# Reshaping a nanobody against a Flavobacteriales toxin

The target is a toxin from a Flavobacteriales bacterium: MRLIVSRAAADDLEGIWLYTVEHWSVEQADRYVRLILDAFDRIKRDPGAGKTFGHVRLGYLGLKAGSHVVFYRPDHTDRTIEIIRVLHGRMDPESRLKP

The starting binder is a nanobody, numbered sequentially along its chain: QVQLVESGGGLVQAGGSLRLSCGASGTTFPLNAMGWYRQASGKQRELVASIMTTGFTLYADSVKGRFTISRDNAKNTVYLQMNSLKPEDTAVYYCKAYQHKGGSGNKYWGQGTQVTVSS

Backbone model:
């Protein structure tokens, strides 16, 4: 299936990279973002790898990547997987997944 | 105030190549991230590629191995070399920049350039 990275998820990744640079280093920021991108590859190979949270949004799944959760939605009709957000695990997903 | 100007779009046959450029004005420092998004008719705008000042890159899965993003920090210019183009690559391509300054971040968008790939 084909991955689509939403504008919001791309913004999340850029923000994560910048935050990590400010608190640690460029090298650690590159490694950490690469860890999140590895989770995208896992989702592409196995769209069911994440946990459901239909109690928040029907059809959404979440897969842990480091201290973040990758929220995504498979679309079997289009054979696509949309990466919706990449949020810190301590964040409330209900308030953050509003469009 | 940062302003982005794209160029290099056009009509090309499948299998062909195009190179997009996006120049930034209104700042003397490199932008933290620059990149390309695209929007096909009836679709949402999606990431194509992004590049940080350090050279770290992000690519959409659909363009890996075919597209190459690069930047010239001295000119605040980002490039997208698009090879092996497919009709599915047809879209308006938008330049985006992100600048984190003084504890806040600002996002800037270009006007877009049309890329049309005929079969």
């Amino acid at each position: 299936m084909r991955l689509i990275v939403s504008r919001a998820a791309a913004d999340d990744l850029e923000g994560i990279w910048l935050y990590t640079v400010e608190h640690w280093s460029v090298e650690q920021a590159d490694r950490y973002v690469r860890l999140i991108l590895d989770a995208f590859d896992r989702i592409k190979r196995d769209p069911g790898a994440g946990k459901t949270f239909g109690h928040v949004r029907l059809g959404y799944l979440g897969l842990k990547a480091g201290s973040h959760v990758v929220f995504y939605r498979p679309d079997h009709t289009d054979r696509t997987i949309e990466i919706i957000r990449v949020l810190h695990g301590r964040m409330d997903p209900e308030s953050r997944l509003k469009p | 105030q940062v302003q982005l100007v794209e160029s290099g779009g056009g009509l090309v046959q499948a299998g062909g190549s195009l190179r997009l450029s996006c120049g930034a004005s209104g700042t003397t420092f490199p932008l933290n991230a620059m990149g390309w998004y695209r929007q096909a008719s009836g679709k949402q705008r999606e990431l194509v590629a992004s590049i940080m000042t350090t050279g770290f890159t992000l690519y959409a899965d659909s363009v890996k191995g075919r597209f190459t993003i690069s930047r010239d920090n001295a000119k605040n210019t980002v490039y997208l070399q698009m090879n092996s183009l497919k009709p599915e690559d047809t879209a308006v391509y938008y330049c985006k920049a992100y600048q984190h300054k003084g504890g806040s971040g600002n996002k800037y968008w270009g006007q877009g350039t049309q890329v049309t790939v005929s079969s």

Every structure here is computed, and every verdict on binding comes from those predictions rather than from measurement.

## CDR2 and a position in CDR3

When introduced into the starting binder, our first lead, Met52Pro+Phe56Leu is predicted to impair binding. Neither design docks convincingly, so there are no contacts to compare. Proline restricts the CDR2 backbone and leucine removes an aromatic ring, but their effects can't be separated.

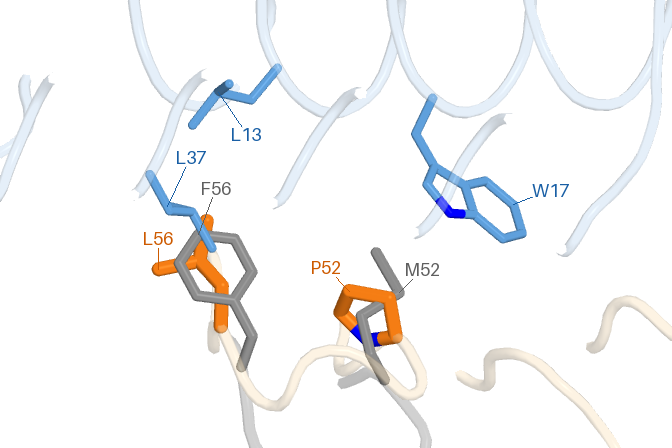
Met52Pro+Phe56Leu near target Leu13, Trp17 and Leu37, with the old binder laid onto the new pose, old side chains gray, new ones orange and target residues blue. Here and below, any dashes link polar atoms that lie close in one sampled model; the text counts only contacts that most of the models share.

Ser50Lys+Lys107His, placed in the current lead, seems unfavorable to predicted binding. It adds a positive charge in CDR2 and largely removes one from CDR3. The binder's placement remains uncertain, leaving no contacts to explain the result.

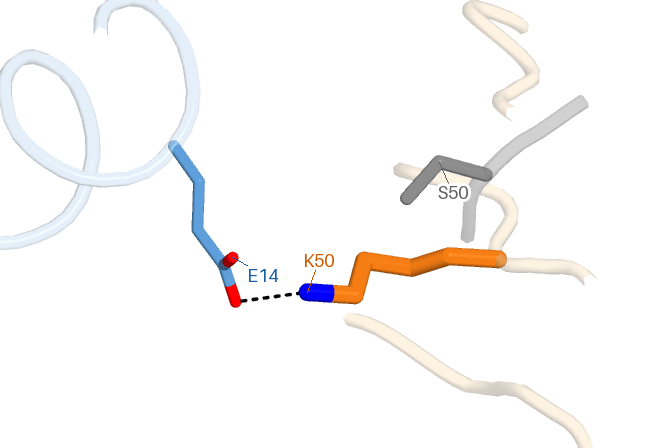
Ser50Lys, shown with target Glu14.

Honestly, the Met52Val mutant looks like a step backward in the model. Valine keeps this CDR2 position hydrophobic but is shorter and less flexible. Without a reliable pose, lost reach is only a guess.

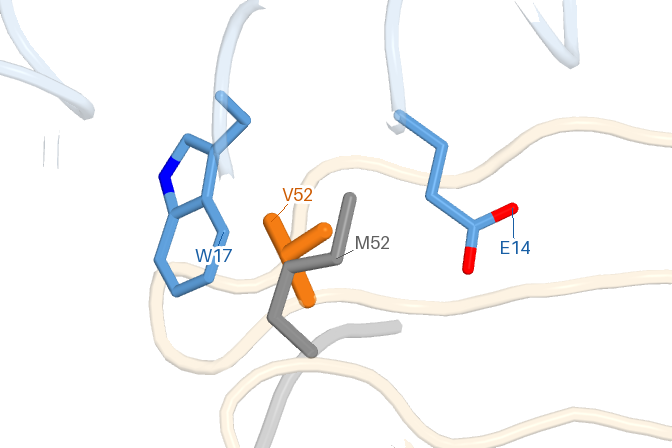
Met52Val beside target Glu14 and Trp17.

Phe56Lys, compared with the current lead, is predicted to reduce affinity. A flat, hydrophobic ring in CDR2 becomes a flexible, charged chain, and again neither version has a trustworthy pose.

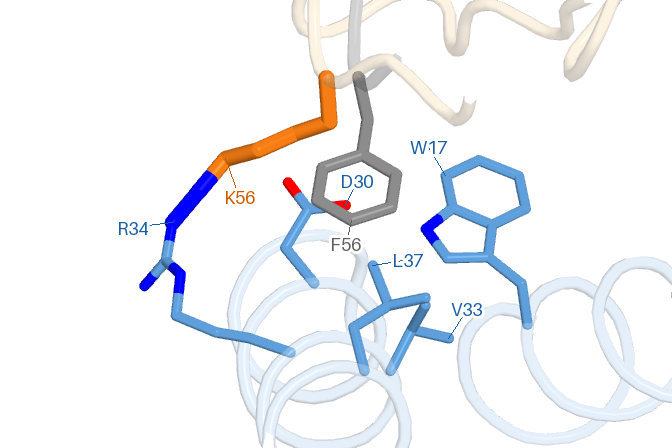
Phe56Lys with target Trp17, Asp30, Val33, Arg34 and Leu37.

Carrying Ser50Lys alone, the binder is expected to attach less firmly. The docking is still unresolved, but lysine here is evidently a liability even without the change at binder position 107.

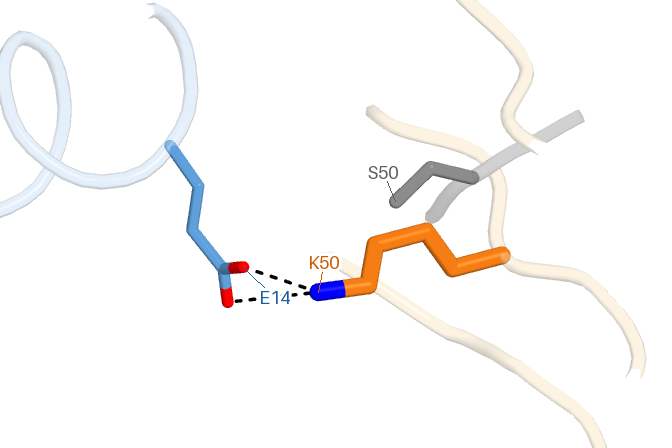
Ser50Lys next to target Glu14.

Introducing Met52Asp impairs predicted binding, with no dependable contacts to say why. Neither a charged nor a shorter hydrophobic replacement has matched methionine, so the starting sequence remains the current lead.

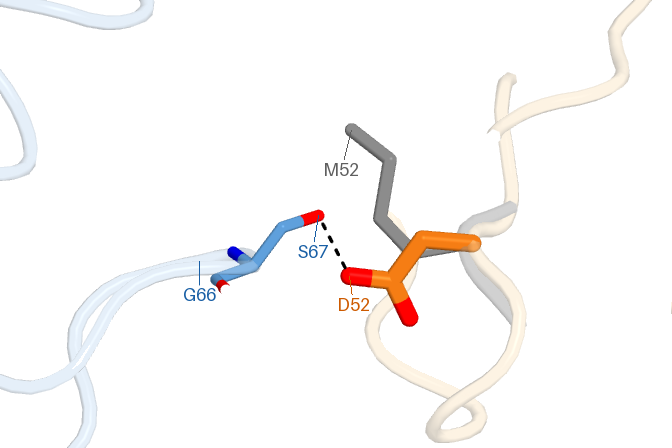
Met52Asp near target Gly66 and Ser67, with the old binder laid onto the new pose.

## CDR2 and the target's helices

It seems that Leu58Ile, placed in the current lead, is favorable to predicted binding. The binder now settles into a credible pose, with Ile58 in CDR2 resting against target Leu13 and Leu37. Isoleucine is the same size as leucine but branches closer to the backbone, which may suit both the local strand and this hydrophobic patch. The substitution is carried forward.

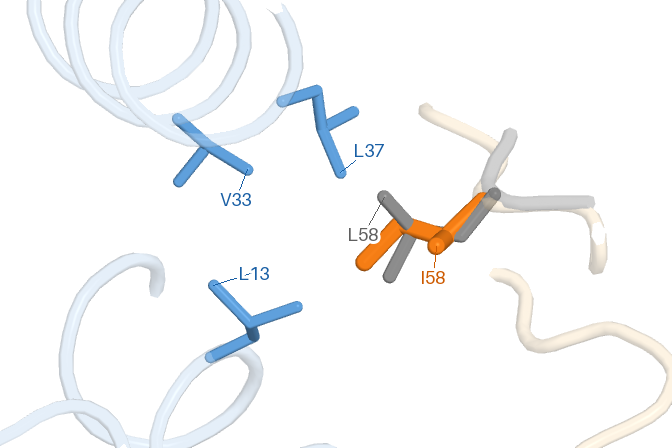
Leu58Ile among target Leu13, Val33 and Leu37.

The Phe56Pro+Ile58Tyr mutant looks like a big step backward in the prediction. In the current lead, binder Phe56 lies against target Asp30, Val33 and Arg34, while Ile58 covers the two leucines. The variant has no reliable pose. Proline offers less surface and tyrosine adds bulk and a hydroxyl, so either could be responsible.

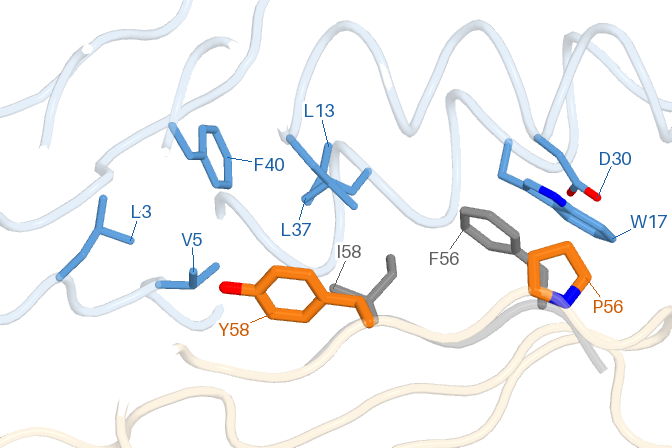
Phe56Pro+Ile58Tyr laid onto the earlier design's pose, with target Leu3, Val5, Leu13, Trp17, Asp30, Leu37 and Phe40.

Ser50Asn, compared with the current lead, is predicted to reduce affinity. Asparagine keeps serine's hydrogen bond to target Glu14, and binder Tyr37 gains one to the same glutamate. However, binder Ala33 and Met52 lose their packing on Glu14, and Ile58 comes away from target Leu13. The larger side chain may keep the bond at the expense of the surrounding fit.

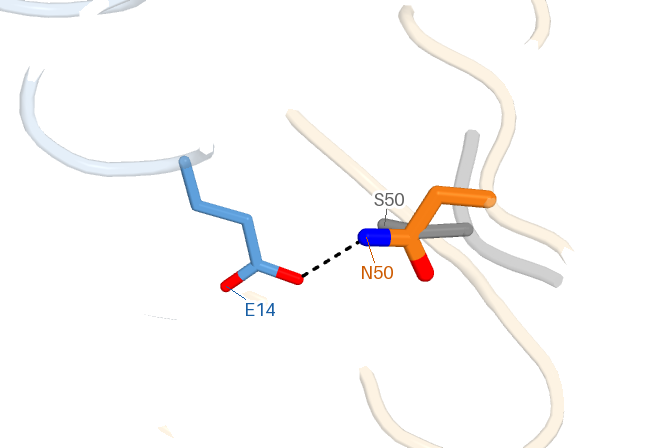
Ser50Asn and target Glu14.

Carrying Ala33Ser+Ser50Tyr, the binder is expected to attach far less firmly. Both original residues meet target Glu14, Ala33 in CDR1 by packing and Ser50 by hydrogen bonding, and the variant no longer docks convincingly. Crowding by tyrosine would fit the lysine and asparagine results at position 50, though Ala33Ser may contribute.

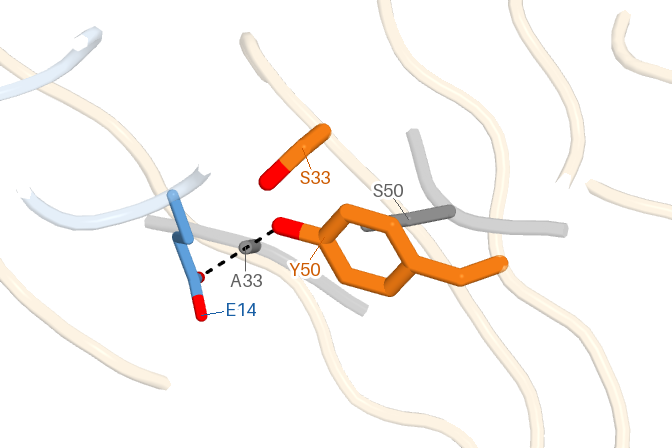
Ala33Ser+Ser50Tyr around target Glu14.

When introduced into this binder, Phe56Val severely impairs predicted binding, and the pose becomes uncertain. Valine is hydrophobic too, but probably too short to span target Asp30, Val33 and Arg34 as the ring does. Even charged residues have carbon-rich stems that a ring can lie against.

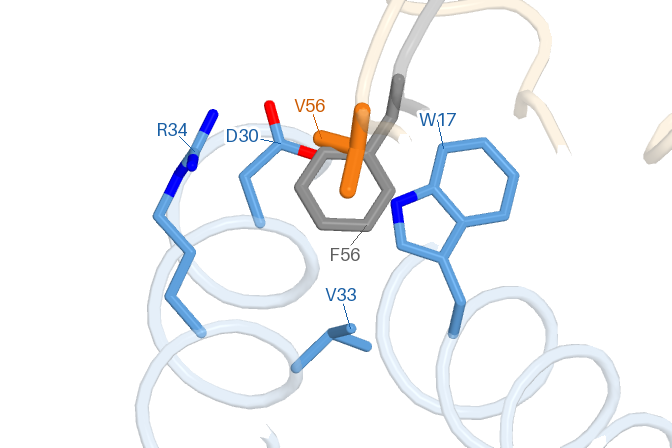
Phe56Val facing target Trp17, Asp30, Val33 and Arg34.

## CDR3 and the neighboring loops

Lys96Arg+Lys107Val seems strongly unfavorable to predicted binding. In the current lead's CDR3, Lys96 forms salt bridges with target Asp11 and Glu14, while Lys107 both touches and pairs with Asp11. The variant lacks a dependable pose. Valine cannot make a salt bridge, and arginine keeps the charge but changes its geometry, so the blame could be shared.

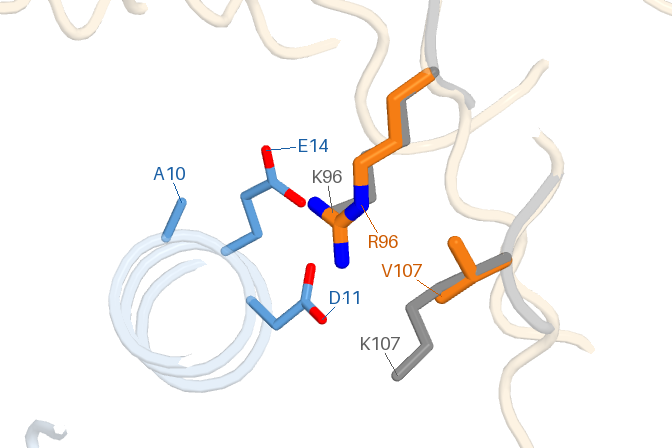
Lys96Arg+Lys107Val laid onto the earlier design's pose, with target Ala10, Asp11 and Glu14.

Honestly, the Thr54Gln mutant looks like a step backward in the model. Threonine and glutamine at this CDR2 position both sit against target Trp17 and Val26, so the contacts don't explain the drop. A compact side chain with a methyl group may suit those hydrophobic neighbors better than a long, polar one.

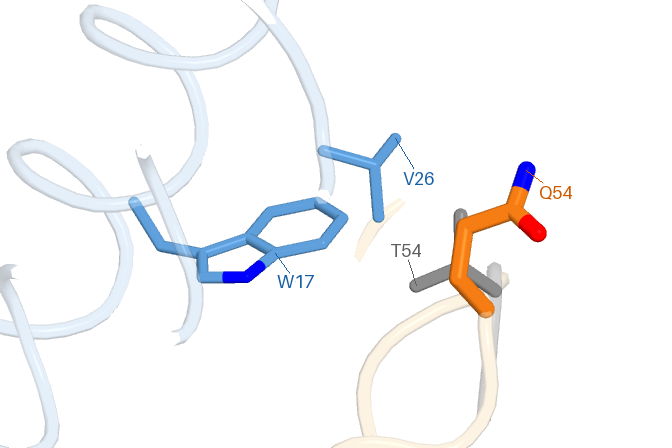
Thr54Gln beside target Trp17 and Val26.

Phe56Trp, compared with the current lead, is predicted to reduce affinity sharply. Phenylalanine's seat on target Asp30, Val33 and Arg34 gives way to uncertain docking. With smaller, charged and now larger replacements all faring worse, the site appears to select for shape as well as hydrophobicity.

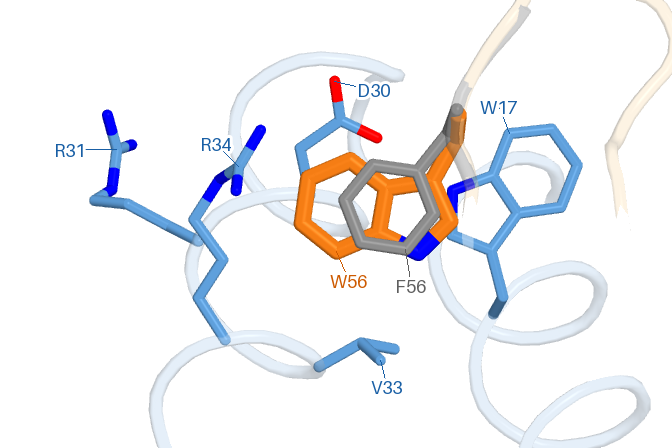
Phe56Trp laid onto the earlier design's pose, with target Trp17, Asp30, Arg31, Val33 and Arg34.

Carrying Phe29Ser+Tyr98Arg, the binder is expected to attach more firmly. Position 29 in CDR1 makes no consistent target contact either way. In CDR3, Tyr98 only grazes target Glu14, Gly15 and Leu18, whereas Arg98 hydrogen-bonds to the backbone of Asp11 and lies against Leu18. A long, positive side chain plausibly suits this acidic stretch, but the step doesn't isolate it.

Elsewhere, binder Tyr37 gains a hydrogen bond to target Glu14 and Phe56 reaches target Leu37, while binder His100 loses its packing on Leu18 and its hydrogen bond to Glu22. Both substitutions join the current lead.

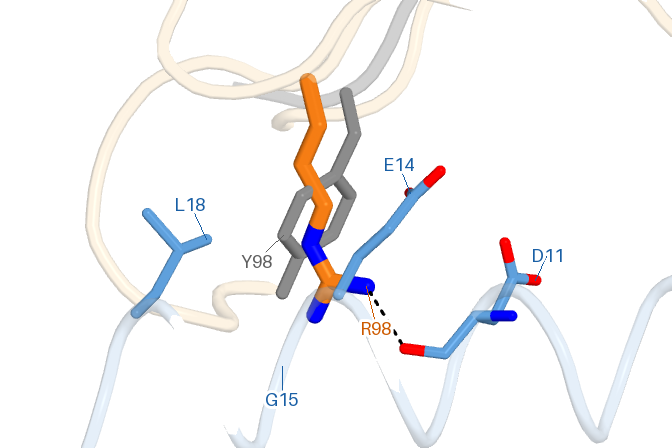
Tyr98Arg with target Asp11, Glu14, Gly15 and Leu18.

Introducing Thr54Asn+Lys96Tyr badly impairs predicted binding and leaves no credible pose. Asparagine lacks the methyl group that threonine can offer target Trp17 and Val26, and tyrosine lacks the charge for lysine's salt bridges to target Asp11 and Glu14. Either loss could matter.

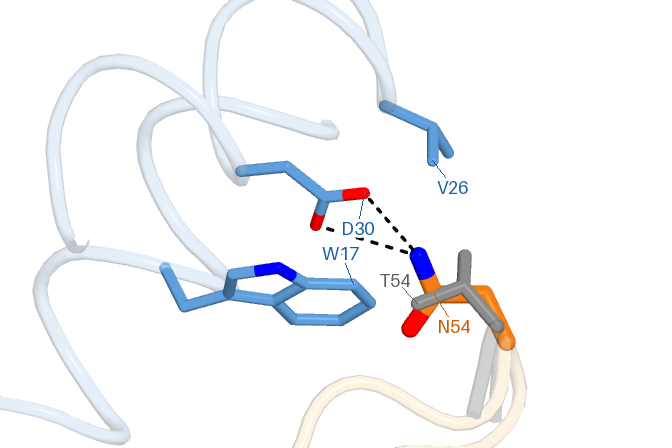
Thr54Asn near target Trp17, Val26 and Asp30.

It seems that Ile58Arg+Lys96Asn, placed in the current lead, is highly unfavorable to predicted binding. The docking is again unresolved. The pair puts a charge where isoleucine meets target Leu13 and Leu37, and removes one that pairs with target Asp11 and Glu14. Both look like chemical mismatches, though neither is tested alone.

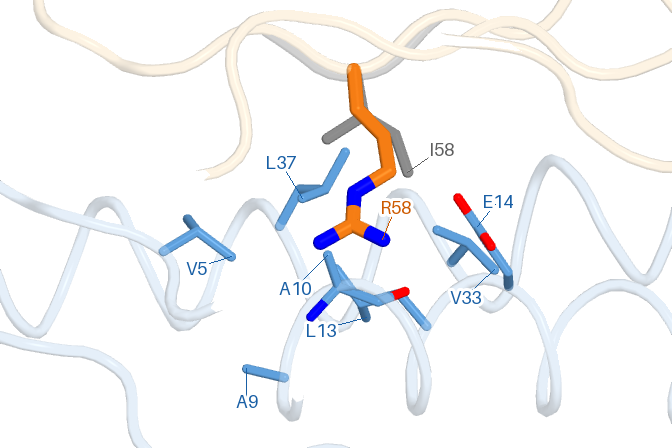
Ile58Arg laid onto the earlier design's pose, with target Val5, Ala9, Ala10, Leu13, Glu14, Val33 and Leu37.

The Thr53Asp mutant looks like a large improvement in the model. Both residues at this CDR2 position merely brush target Trp17, so direct contacts don't explain it. Elsewhere, binder Glu46 gains a salt bridge to target Arg2, although binder Arg38 also comes near that like charge. Binder Phe56 picks up Trp17 and lets go of target Leu37, and Tyr37 loses its hydrogen bond to Glu14. Aspartate may act indirectly, by adjusting the loop or how the binder sits, and it is carried forward.

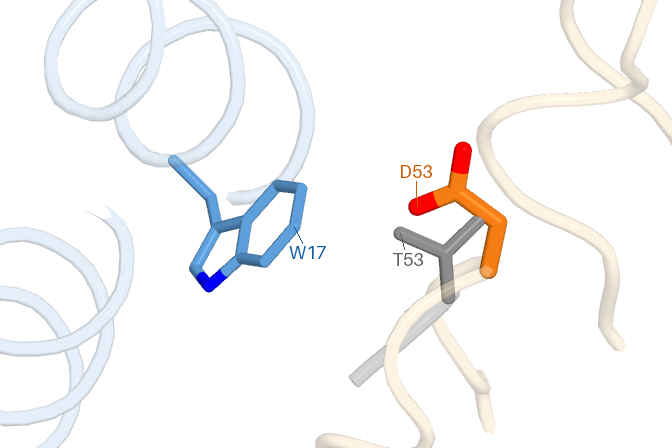
Thr53Asp beside target Trp17.

## The whole interface

The best design combines Phe29Ser+Thr53Asp+Leu58Ile+Tyr98Arg. It has a confidently modelled interface and is predicted to bind far better than the start.

Its sequence is: QVQLVESGGGLVQAGGSLRLSCGASGTTSPLNAMGWYRQASGKQRELVASIMDTGFTIYADSVKGRFTISRDNAKNTVYLQMNSLKPEDTAVYYCKARQHKGGSGNKYWGQGTQVTVSS

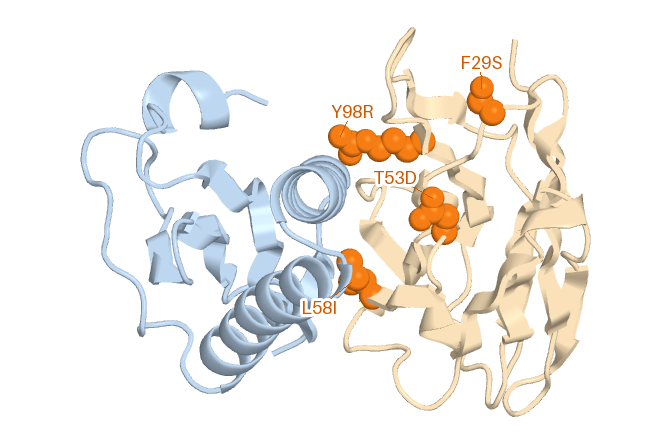
The final complex, with the target pale blue, the binder pale orange and side chains that differ from the start as orange spheres.

The predictions favor closely fitted hydrophobic side chains in CDR2. Binder Ile58 covers target Leu13 and Leu37, Phe56 spans Trp17, Asp30, Val33 and Arg34, Thr54 meets Trp17 and Val26, and Met52 lies along Glu14 and Trp17. Beside them, aspartate is preferred to threonine at binder position 53, despite making little contact.

Opposite the target's acidic Asp11 and Glu14, the models favor positive charge from CDR3. Binder Lys96 pairs with both, Lys107 with Asp11, and Arg98 now with Glu14, though these positions were only changed alongside others. Binder position 50 does best as a small hydrogen-bond donor, with serine engaging Glu14 next to the equally compact Ala33.

The framework contributes modelled contacts that no step tests directly. Binder Leu47 makes a backbone hydrogen bond with target Val5, Tyr37 and Trp109 rest on target Arg7, and Glu46 and Asp61 pair with target Arg2 and Lys44, respectively.

The predictions argue against enlarging binder Ser50, lengthening Thr54, shortening Met52, resizing Phe56, placing a charge at 52 or 56, or making combinations that disturb Ile58 or the CDR3 lysines. What they favor is a snug hydrophobic fit along the target's helices, with positive side chains reaching its acidic pair.